Binder mutations against an N-acetyltransferase domain-containing protein

Target sequence: MIRKLDIKDLASCIKLFKQSVSMLCKNDYTKEQIHAWTNIDQKAWEEKFQKQLGFVYEEKDKIISFISINLKEKTLDLCFTYVNFAYQGYGKALLEFALKNYPYNEIYTFASLSAKNFFLKAGFKIIKENIAIRDQQELKNFLMKKEIN

Starting binder: GKTLQELIDDYVDAIFDLDEAAADRALDALLAQARRDIEEEGTDPRAVLRALSERELDKEEEREGDEDADEIEDLALKKASRINDFFGRYIDDQ

Predicted starting complex, target first:
């Protein structure tokens, strides 16, 4: 069942994010890059959960997937699925639901090497390559854009 | 022999019993049967993965309280890499 993301979900979503990145992105990024990526600022994530348009896919009181969209920047900020439930369409279903609740006709994302194909299949197009810098690590990703009718 | 669903049940039961040796044996059998079903019978790999995940959720719901919950989760995550690598070969090679 899909519901609105709530601040009470923060700890579960942070755990889910760290596990997903560490397990599913290890073939695309070094251990140092993954550590830098997952070394998050909890206060920054609290602000995201308070201000952004977010949803969770939840089954039997377990958060399977979550998504968060920065409406001001028209950017899909976070989209992660629990590692045990990867490849089962939870991320796709959640993205489709979130975009039905999204009020603009275009959306951007900075897709990791690991997520690029997911977003291509979802109708995003690559605009350019990008490099994010976190804790002195350079993480290649892609700026991507989807037109929404 | 055992059906694919019976092998899924064996694997999930072993995880929730914290019996790693049994979980490894059950996972070996489960993945071998899944490969045959997918490659020889045209079974949808997503349906197999969904059956596994649904059984894990059902088993978690059947438990009263959260005794050993962290240990069960840790063991399941330890095996998740093997499972994801296996199914990723069939799902991401579209």
């Amino acid at each position: 069942m899909i519901r609105k993301l709530d601040i009470k979900d923060l700890a579960s979503c942070i755990k889910l994010f760290k596990q997903s990145v560490s397990m599913l992105c290890k073939n695309d990024y070094t251990k140092e890059q993954i550590h830098a990526w997952t070394n998050i600022d909890q206060k920054a994530w609290e602000e995201k959960f308070q201000k952004q348009l977010g949803f969770v896919y939840e089954e039997k009181d377990k958060i399977i997937s979550f998504i968060s969209i920065n409406l001001k920047e028209k950017t899909l900020d976070l989209c992660f699925t629990y590692v045990n439930f990867a490849y089962q369409g939870y991320g796709k279903a959640l993205l489709e639901f979130a975009l039905k609740n999204y009020p603009y006709n275009e959306i951007y994302t900075f897709a990791s090497l690991s997520a690029k194909n997911f977003f291509l299949k979802a109708g995003f197009k690559i605009i350019k390559e990008n490099i994010a810098i976190r804790d002195q690590q350079e993480l290649k990703n892609f700026l991507m854009k989807k037109e929404i009718n | 022999g055992k059906t694919l669903q019976e092998l899924i049940d064996d694997y999930v039961d072993a995880i929730f019993d914290l019996d790693e040796a049994a979980a490894d044996r059950a996972l070996d059998a489960l993945l071998a049967q899944a490969r045959r079903d997918i490659e020889e019978e045209g079974t949808d790999p997503r349906a197999v993965l969904r059956a596994l995940s649904e059984r894990e959720l059902d088993k978690e719901e059947e438990r009263e309280g959260d005794e050993d919950a962290d240990e069960i989760e840790d063991l399941a995550l330890k095996k998740a890499s093997r499972i994801n690598d296996f199914f990723g070969r069939y799902i991401d090679d579209q």

All structures and binding changes described here are computed predictions, not measurements.

Binder Leu77, in helix 4, rests against target Gln19. Could Leu77→Val weaken the interaction with the target?

Prediction: Unlikely; it should strengthen it. Val77 keeps target Gln19 and adds target Tyr82 and Val83, suggesting that a shorter, branched side chain fits this patch better. This mutant becomes the parent, the best design so far and the base for further mutations.

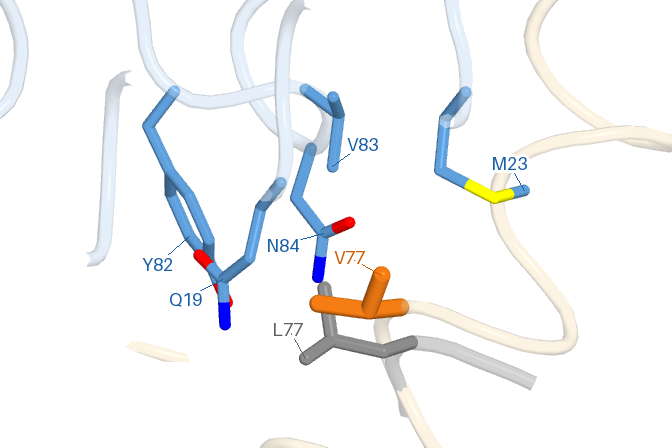
Leu77→Val (old side chain gray, new orange) with target Gln19, Met23, Tyr82, Val83 and Asn84 (blue). In every panel, a dashed line is a polar contact in that particular model; the text counts only contacts that most of the models share.

Binder Asn84, in helix 4, touches target Leu24 and Tyr87 and hydrogen-bonds to the target's Val83 backbone; binder loop residue Ile91 also meets that tyrosine. Is binding preserved, improved, or reduced following Asn84→Val/Ile91→Phe?

Prediction: Improved. The hydrogen bond goes, but both positions keep their packing partners. Greater hydrophobic surface around target Tyr87 may help, though neither mutation can be credited alone. Both carry forward.

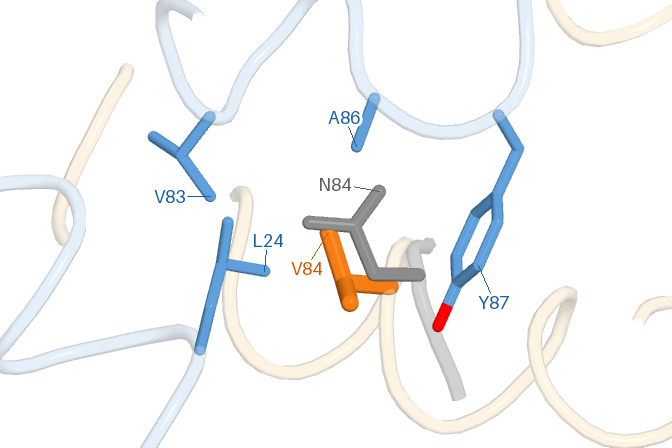
Asn84→Val with target Leu24, Val83, Ala86 and Tyr87.

In binder helix 4, Val77 contacts target Gln19, Tyr82 and Val83; Ser81 grazes target Met23 and Lys26; and Val84 meets target Leu24 and Tyr87. Does Val77→Leu/Ser81→Asp/Val84→Leu compromise recognition of the target?

Prediction: Yes, severely. Binder Asp81 forms a salt bridge with target Lys26, but Leu77 retains only target Gln19, and salt bridges to target Lys15 and Lys62 break elsewhere. Undoing the favorable valine at 77 probably contributes. The parent stays.

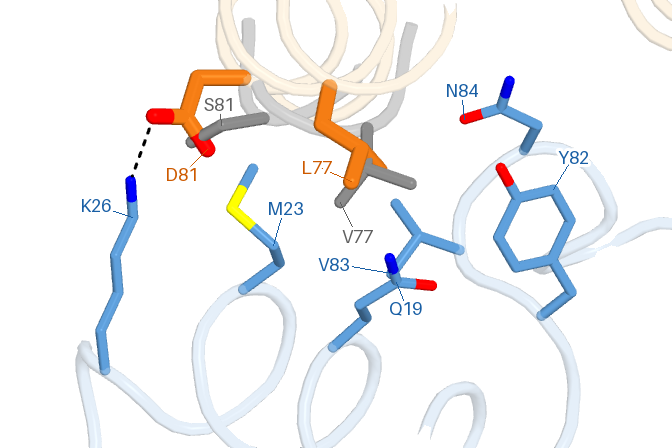
Val77→Leu/Ser81→Asp with target Gln19, Met23, Lys26, Tyr82, Val83 and Asn84.

Binder loop residue Leu18 has no lasting target contact. In helix 3, Ser53 and Leu57 lie against target Phe85, and the serine hydrogen-bonds to target Gln88. Where does Leu18→Gly/Ser53→Thr/Leu57→Ile land relative to the parent?

Prediction: Far below it. No reliable bound arrangement emerges, so contacts cannot explain the loss. Glycine might loosen the fold, or branching near the backbone might disturb helix 3.

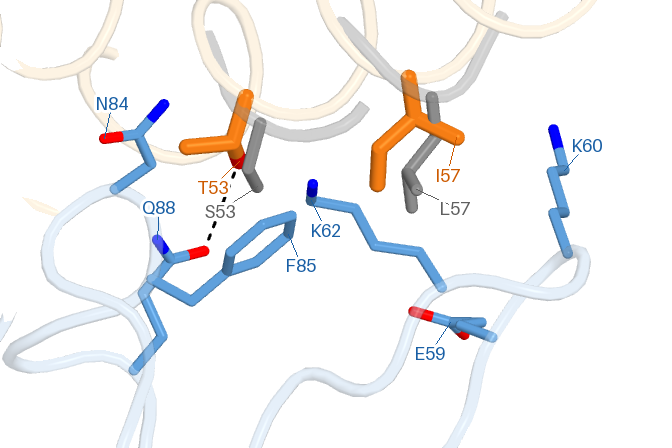
Ser53→Thr/Leu57→Ile with target Glu59, Lys60, Lys62, Asn84, Phe85 and Gln88.

In binder helix 3, Glu54 lacks a regular partner, while Glu61 forms a salt bridge with target Lys60. Could Glu54→Gln/Glu61→Lys weaken the interaction?

Prediction: Unlikely; it should strengthen it. Binder Gln54 hydrogen-bonds to target Glu59, Lys61 pairs with target Asp61, and Glu60 with target Lys62. A less negative helix may better suit these acidic target residues. This becomes the parent.

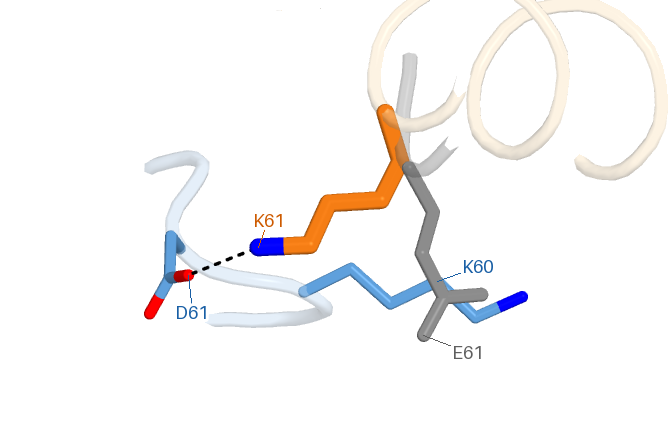
Glu61→Lys with target Lys60 and Asp61.

Binder Val77 now contacts target Gln19, Met23, Tyr82 and Val83; Ser81 hydrogen-bonds to target Lys26; and Val84 still meets target Leu24 and Tyr87. Is binding preserved, improved, or reduced following Val77→Leu/Ser81→Asp/Val84→Leu in this parent?

Prediction: Reduced. Binder Asp81 again pairs with target Lys26, but position 77 loses target Met23 and Tyr82, and Glu73 loses target Lys62. The new salt bridge apparently cannot offset these losses.

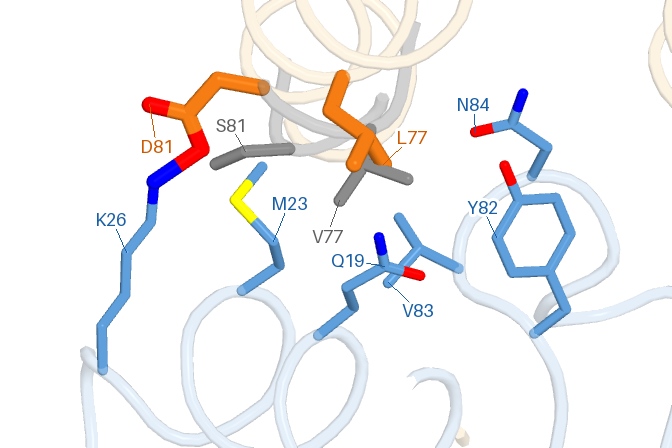
Val77→Leu/Ser81→Asp with target Gln19, Met23, Lys26, Tyr82, Val83 and Asn84.

Along binder helix 4, Ala76 brushes target Asn84, Val84 contacts target Leu24 and Tyr87, and Gly88 scarcely reaches that tyrosine. Does Ala76→Ser/Val84→Leu/Gly88→Val compromise recognition?

Prediction: No, recognition improves. Binder Ser76 hydrogen-bonds to target Asn84; Leu84 sits against target Val83, Ala86 and Tyr87; and Val88 also meets the tyrosine. The added hydroxyl and fuller nonpolar packing may both help, which suggests Leu84 is not the main liability in the earlier mutants containing it. All three carry forward.

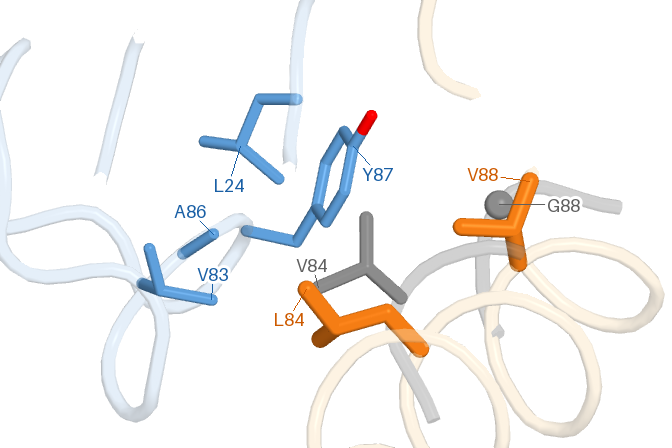
Val84→Leu/Gly88→Val with target Leu24, Val83, Ala86 and Tyr87.

Binder Leu84 now nestles against target Val83, Ala86 and Tyr87. Where does Leu84→Tyr land relative to the parent?

Prediction: Far below it. Tyr84 keeps only target Tyr87, binder Val88 loses that same residue, and binder Ser53 loses a hydrogen bond to the target's Asn84 backbone. The ring is probably too bulky and displaces its neighbors.

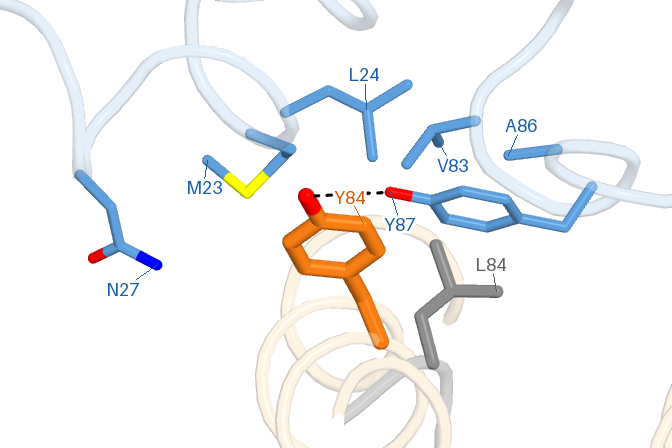
Leu84→Tyr with target Met23, Leu24, Asn27, Val83, Ala86 and Tyr87.

Binder Arg50, in helix 3, skims target Gln88 and Tyr90. Could Arg50→Ala weaken the interaction?

Prediction: Unlikely; it should stay similar. Ala50 still grazes target Gln88. Although some contacts lapse elsewhere, the arginine appears peripheral. The parent is retained.

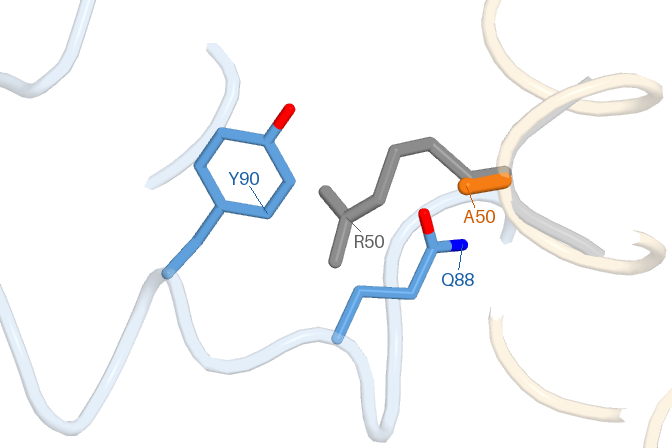
Arg50→Ala with target Gln88 and Tyr90.

Binder Arg50 skims target Gln88 and Tyr90, and Asp58 pairs with target Lys60. In helix 4, Glu73 forms salt bridges with target Lys15 and Lys62 and, like Val77, contacts target Gln19 and Tyr82. Is binding preserved, improved, or reduced following Arg50→Ser/Asp58→Asn/Glu73→Ala/Val77→Leu?

Prediction: Reduced. Binder Asn58 hydrogen-bonds to target Lys60, Ala73 hardly reaches target Tyr82, and Leu77 meets target Gln19 and Val83. Lost charge pairing and the less favorable leucine are both plausible causes.

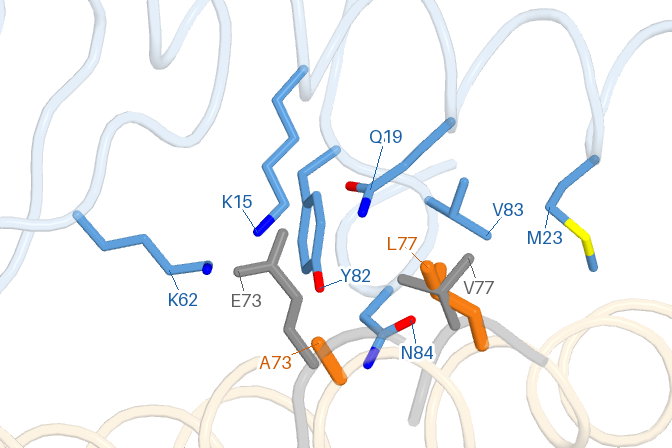
Glu73→Ala/Val77→Leu with target Lys15, Gln19, Met23, Lys62, Tyr82, Val83 and Asn84.

Binder Ser53 contacts target Asn84, Phe85 and Gln88, and Lys61 pairs with target Asp61. In the binder's tail, Phe91 leans on target Tyr87 and Gln94 grazes target Asn117 and Lys121. Does Ser53→Thr/Lys61→Glu/Phe91→Asp/Gln94→Asp compromise recognition?

Prediction: Yes, severely. Binder Thr53 lacks the hydrogen bond to the target's Asn84 backbone, Glu61 returns to target Lys60, and neither aspartate holds a contact. Stripping nonpolar cover from target Tyr87 likely hurts, though its share is unknown.

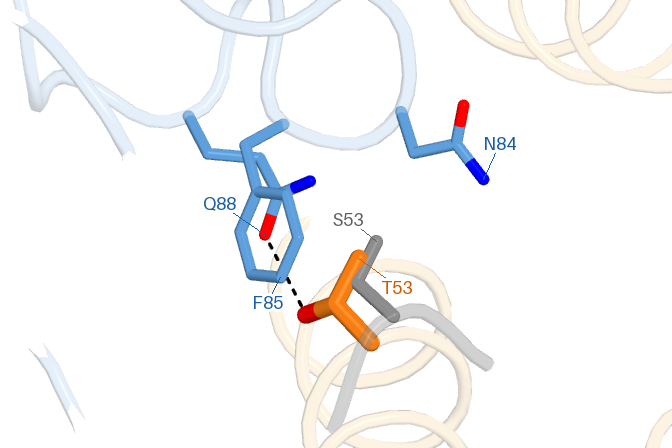
Ser53→Thr with target Asn84, Phe85 and Gln88.

Binder Gln33, in helix 2, and Ile83, in helix 4, make no persistent target contact. Where does Gln33→Glu/Ile83→Val land relative to the parent?

Prediction: On par. Neither replacement engages the target, which probably explains the tolerance. The parent stays.

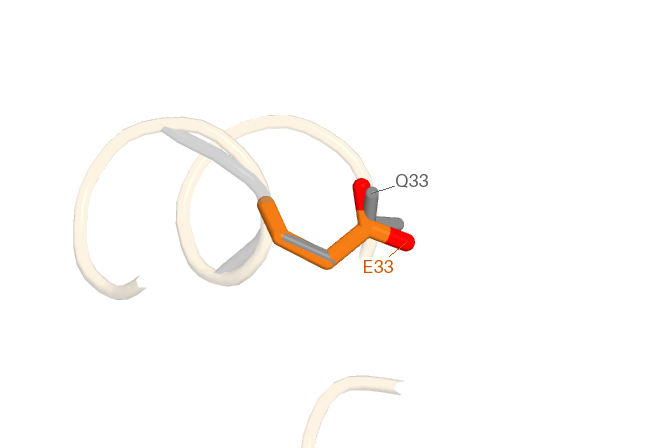
Gln33→Glu, with no target residue near enough to draw.

Binder Leu84 touches target Val83, Ala86 and Tyr87, sharing the tyrosine with binder Phe91. Could Leu84→Tyr/Phe91→Met weaken the interaction?

Prediction: Yes, it likely weakens it greatly. Met91 keeps target Tyr87, while Tyr84 trades target Val83 and Ala86 for target Leu24. Given its effect alone, Tyr84 could account for the loss.

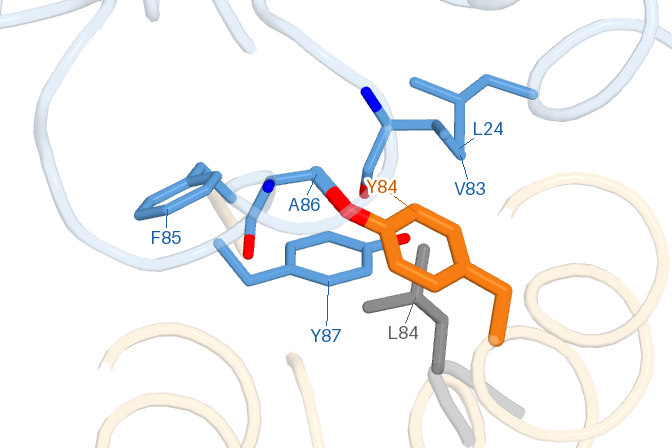
Leu84→Tyr with target Leu24, Val83, Phe85, Ala86 and Tyr87.

In binder helix 4, Glu73 pairs with target Lys15 and Lys62; Val77 contacts target Gln19, Met23 and Tyr82; Lys78 brushes target Met23; and Leu84 meets target Val83, Ala86 and Tyr87. Is binding preserved, improved, or reduced following Glu73→Ala/Val77→Ala/Lys78→His/Leu84→Phe?

Prediction: Greatly reduced. The alanines and histidine make only glancing contact. Phe84 keeps the leucine's partners and adds target Asn84, but binder Val88 loses target Tyr87. Missing salt bridges, thinner packing and aromatic crowding may all contribute.

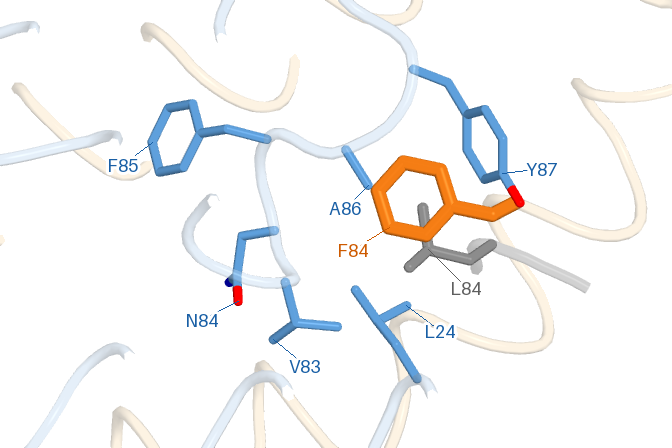
Leu84→Phe with target Leu24, Val83, Asn84, Phe85, Ala86 and Tyr87.

Binder Arg46, in helix 3, hydrogen-bonds to the backbone of target Tyr87, a residue that binder Leu84 also contacts. Binder Arg50 and Gln94 only skim the target. Does Arg46→Asp/Arg50→Tyr/Leu84→Asp/Gln94→Leu compromise recognition?

Prediction: Yes, severely. The binder cannot be placed with confidence, so its new contacts are unknown. Putting a charge against the nonpolar patch facing position 84 is one plausible cost.

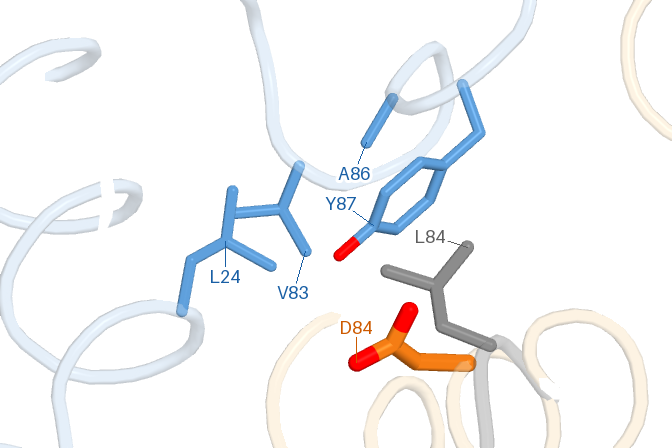
Leu84→Asp, overlaid on the parent's pose, with target Leu24, Val83, Ala86 and Tyr87.

Binder Arg46 hydrogen-bonds to the target's Tyr87 backbone and Ser76 to target Asn84, while Leu57 lies among target Glu59, Lys60, Lys62 and Phe85. Where does Arg46→Gln/Leu57→Ser/Ser76→Asp land relative to the parent?

Prediction: Far below it. The modelled complex is too uncertain to interpret. A small, polar serine probably cannot replace the leucine's packing, but either other mutation could matter too.

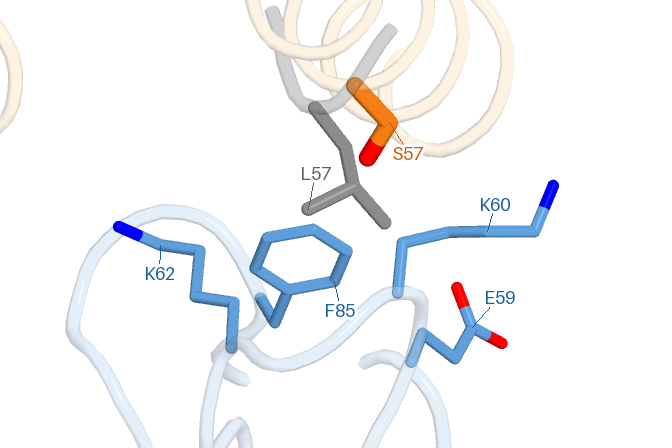
Leu57→Ser with target Glu59, Lys60, Lys62 and Phe85.

Binder Glu60, in helix 3, forms a salt bridge with target Lys62. Binder Gln33, in helix 2, and Ile83 and Phe87, in helix 4, have no lasting target partners. Could Gln33→Glu/Glu60→Arg/Ile83→Val/Phe87→Leu weaken the interaction?

Prediction: Unlikely; it should strengthen it. Arg60 lies along target Lys62 and hydrogen-bonds to the target's Lys60 backbone, while binder Glu56 gains target Tyr82 and Asn84. The other replacements stay out of contact. Since Gln33→Glu/Ile83→Val is neutral, the gain probably reflects arginine's reach, an indirect effect of binder Leu87, or both. This becomes the parent.

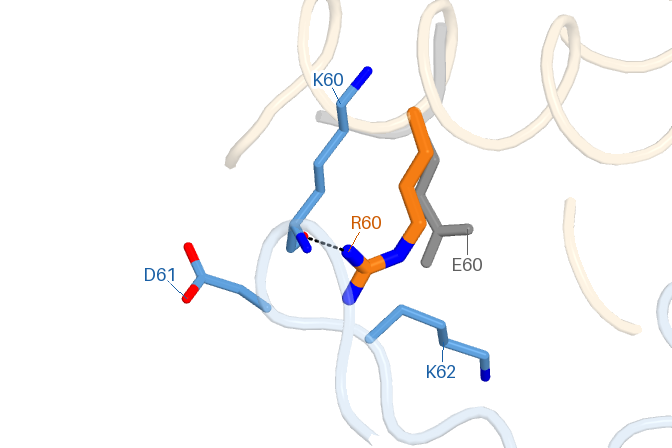
Glu60→Arg with target Lys60, Asp61 and Lys62.

In binder helix 3, Glu56 hydrogen-bonds to target Tyr82 and Asn84; Leu57 contacts target Glu59, Lys60, Lys62 and Phe85; and Asp58 pairs with target Lys60. Is binding preserved, improved, or reduced following Glu56→Asn/Leu57→Phe/Asp58→Asn?

Prediction: Greatly reduced. Phe57 keeps the same neighbors, but both asparagines scarcely touch the target. Losing the acidic side chains' hydrogen bonds and salt bridge is a likely cause, though the larger ring may also fit poorly.

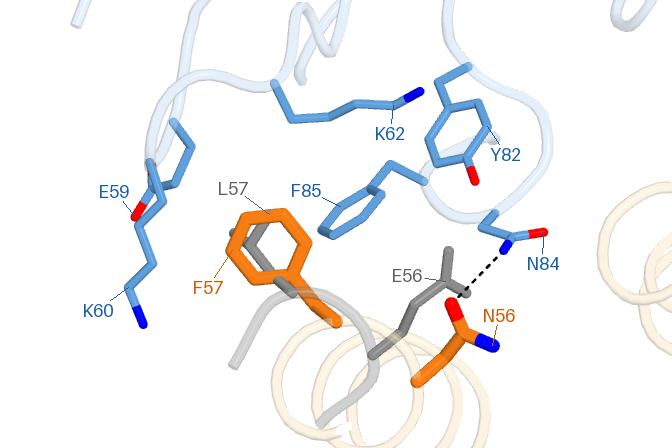
Glu56→Asn/Leu57→Phe with target Glu59, Lys60, Lys62, Tyr82, Asn84 and Phe85.

The best design, predicted to bind far better than the start, carries Gln33→Glu/Glu54→Gln/Glu60→Arg/Glu61→Lys/Ala76→Ser/Leu77→Val/Ile83→Val/Asn84→Leu/Phe87→Leu/Gly88→Val/Ile91→Phe.

Its sequence: GKTLQELIDDYVDAIFDLDEAAADRALDALLAEARRDIEEEGTDPRAVLRALSQRELDKRKEREGDEDADEIEDLSVKKASRVLDFLVRYFDDQ

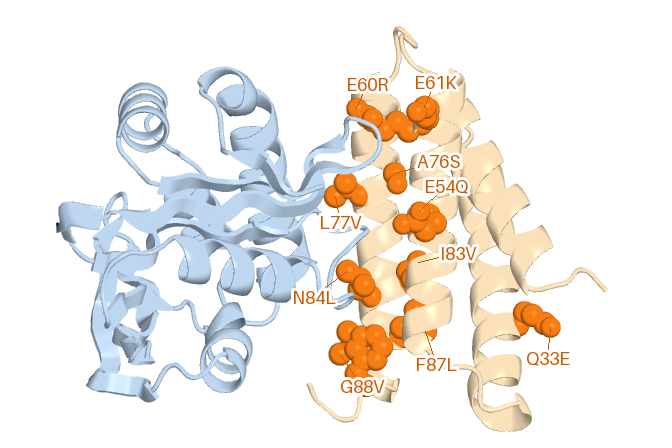
The final complex, with the target pale blue, the binder pale orange and side chains that differ from the start as orange spheres.

The predictions favor an interface carried by binder helices 3 and 4. Single mutations give the clearest preferences: valine over leucine at 77, facing target Gln19, Tyr82 and Val83, and leucine over tyrosine at 84. Combined mutations support nonpolar binder Val88 and Phe91 around target Tyr87, with Ser53 and Leu57 against target Phe85.

Around this packing, they favor binder Glu56 and Ser76 as hydrogen-bond partners for target Asn84, acidic Asp58 and Glu73 opposite the target's lysines, and binder Gln54, Arg60 and Lys61 near target residues 59 to 62. Binder positions 33, 50 and 83 appear tolerant. The predictions disfavor aromatic or acidic residues at binder position 84, alanine at 73 or 77, threonine at 53, serine at 57, asparagine at 56 or 58, and aspartate at 91, although among these only Tyr84 is tested alone.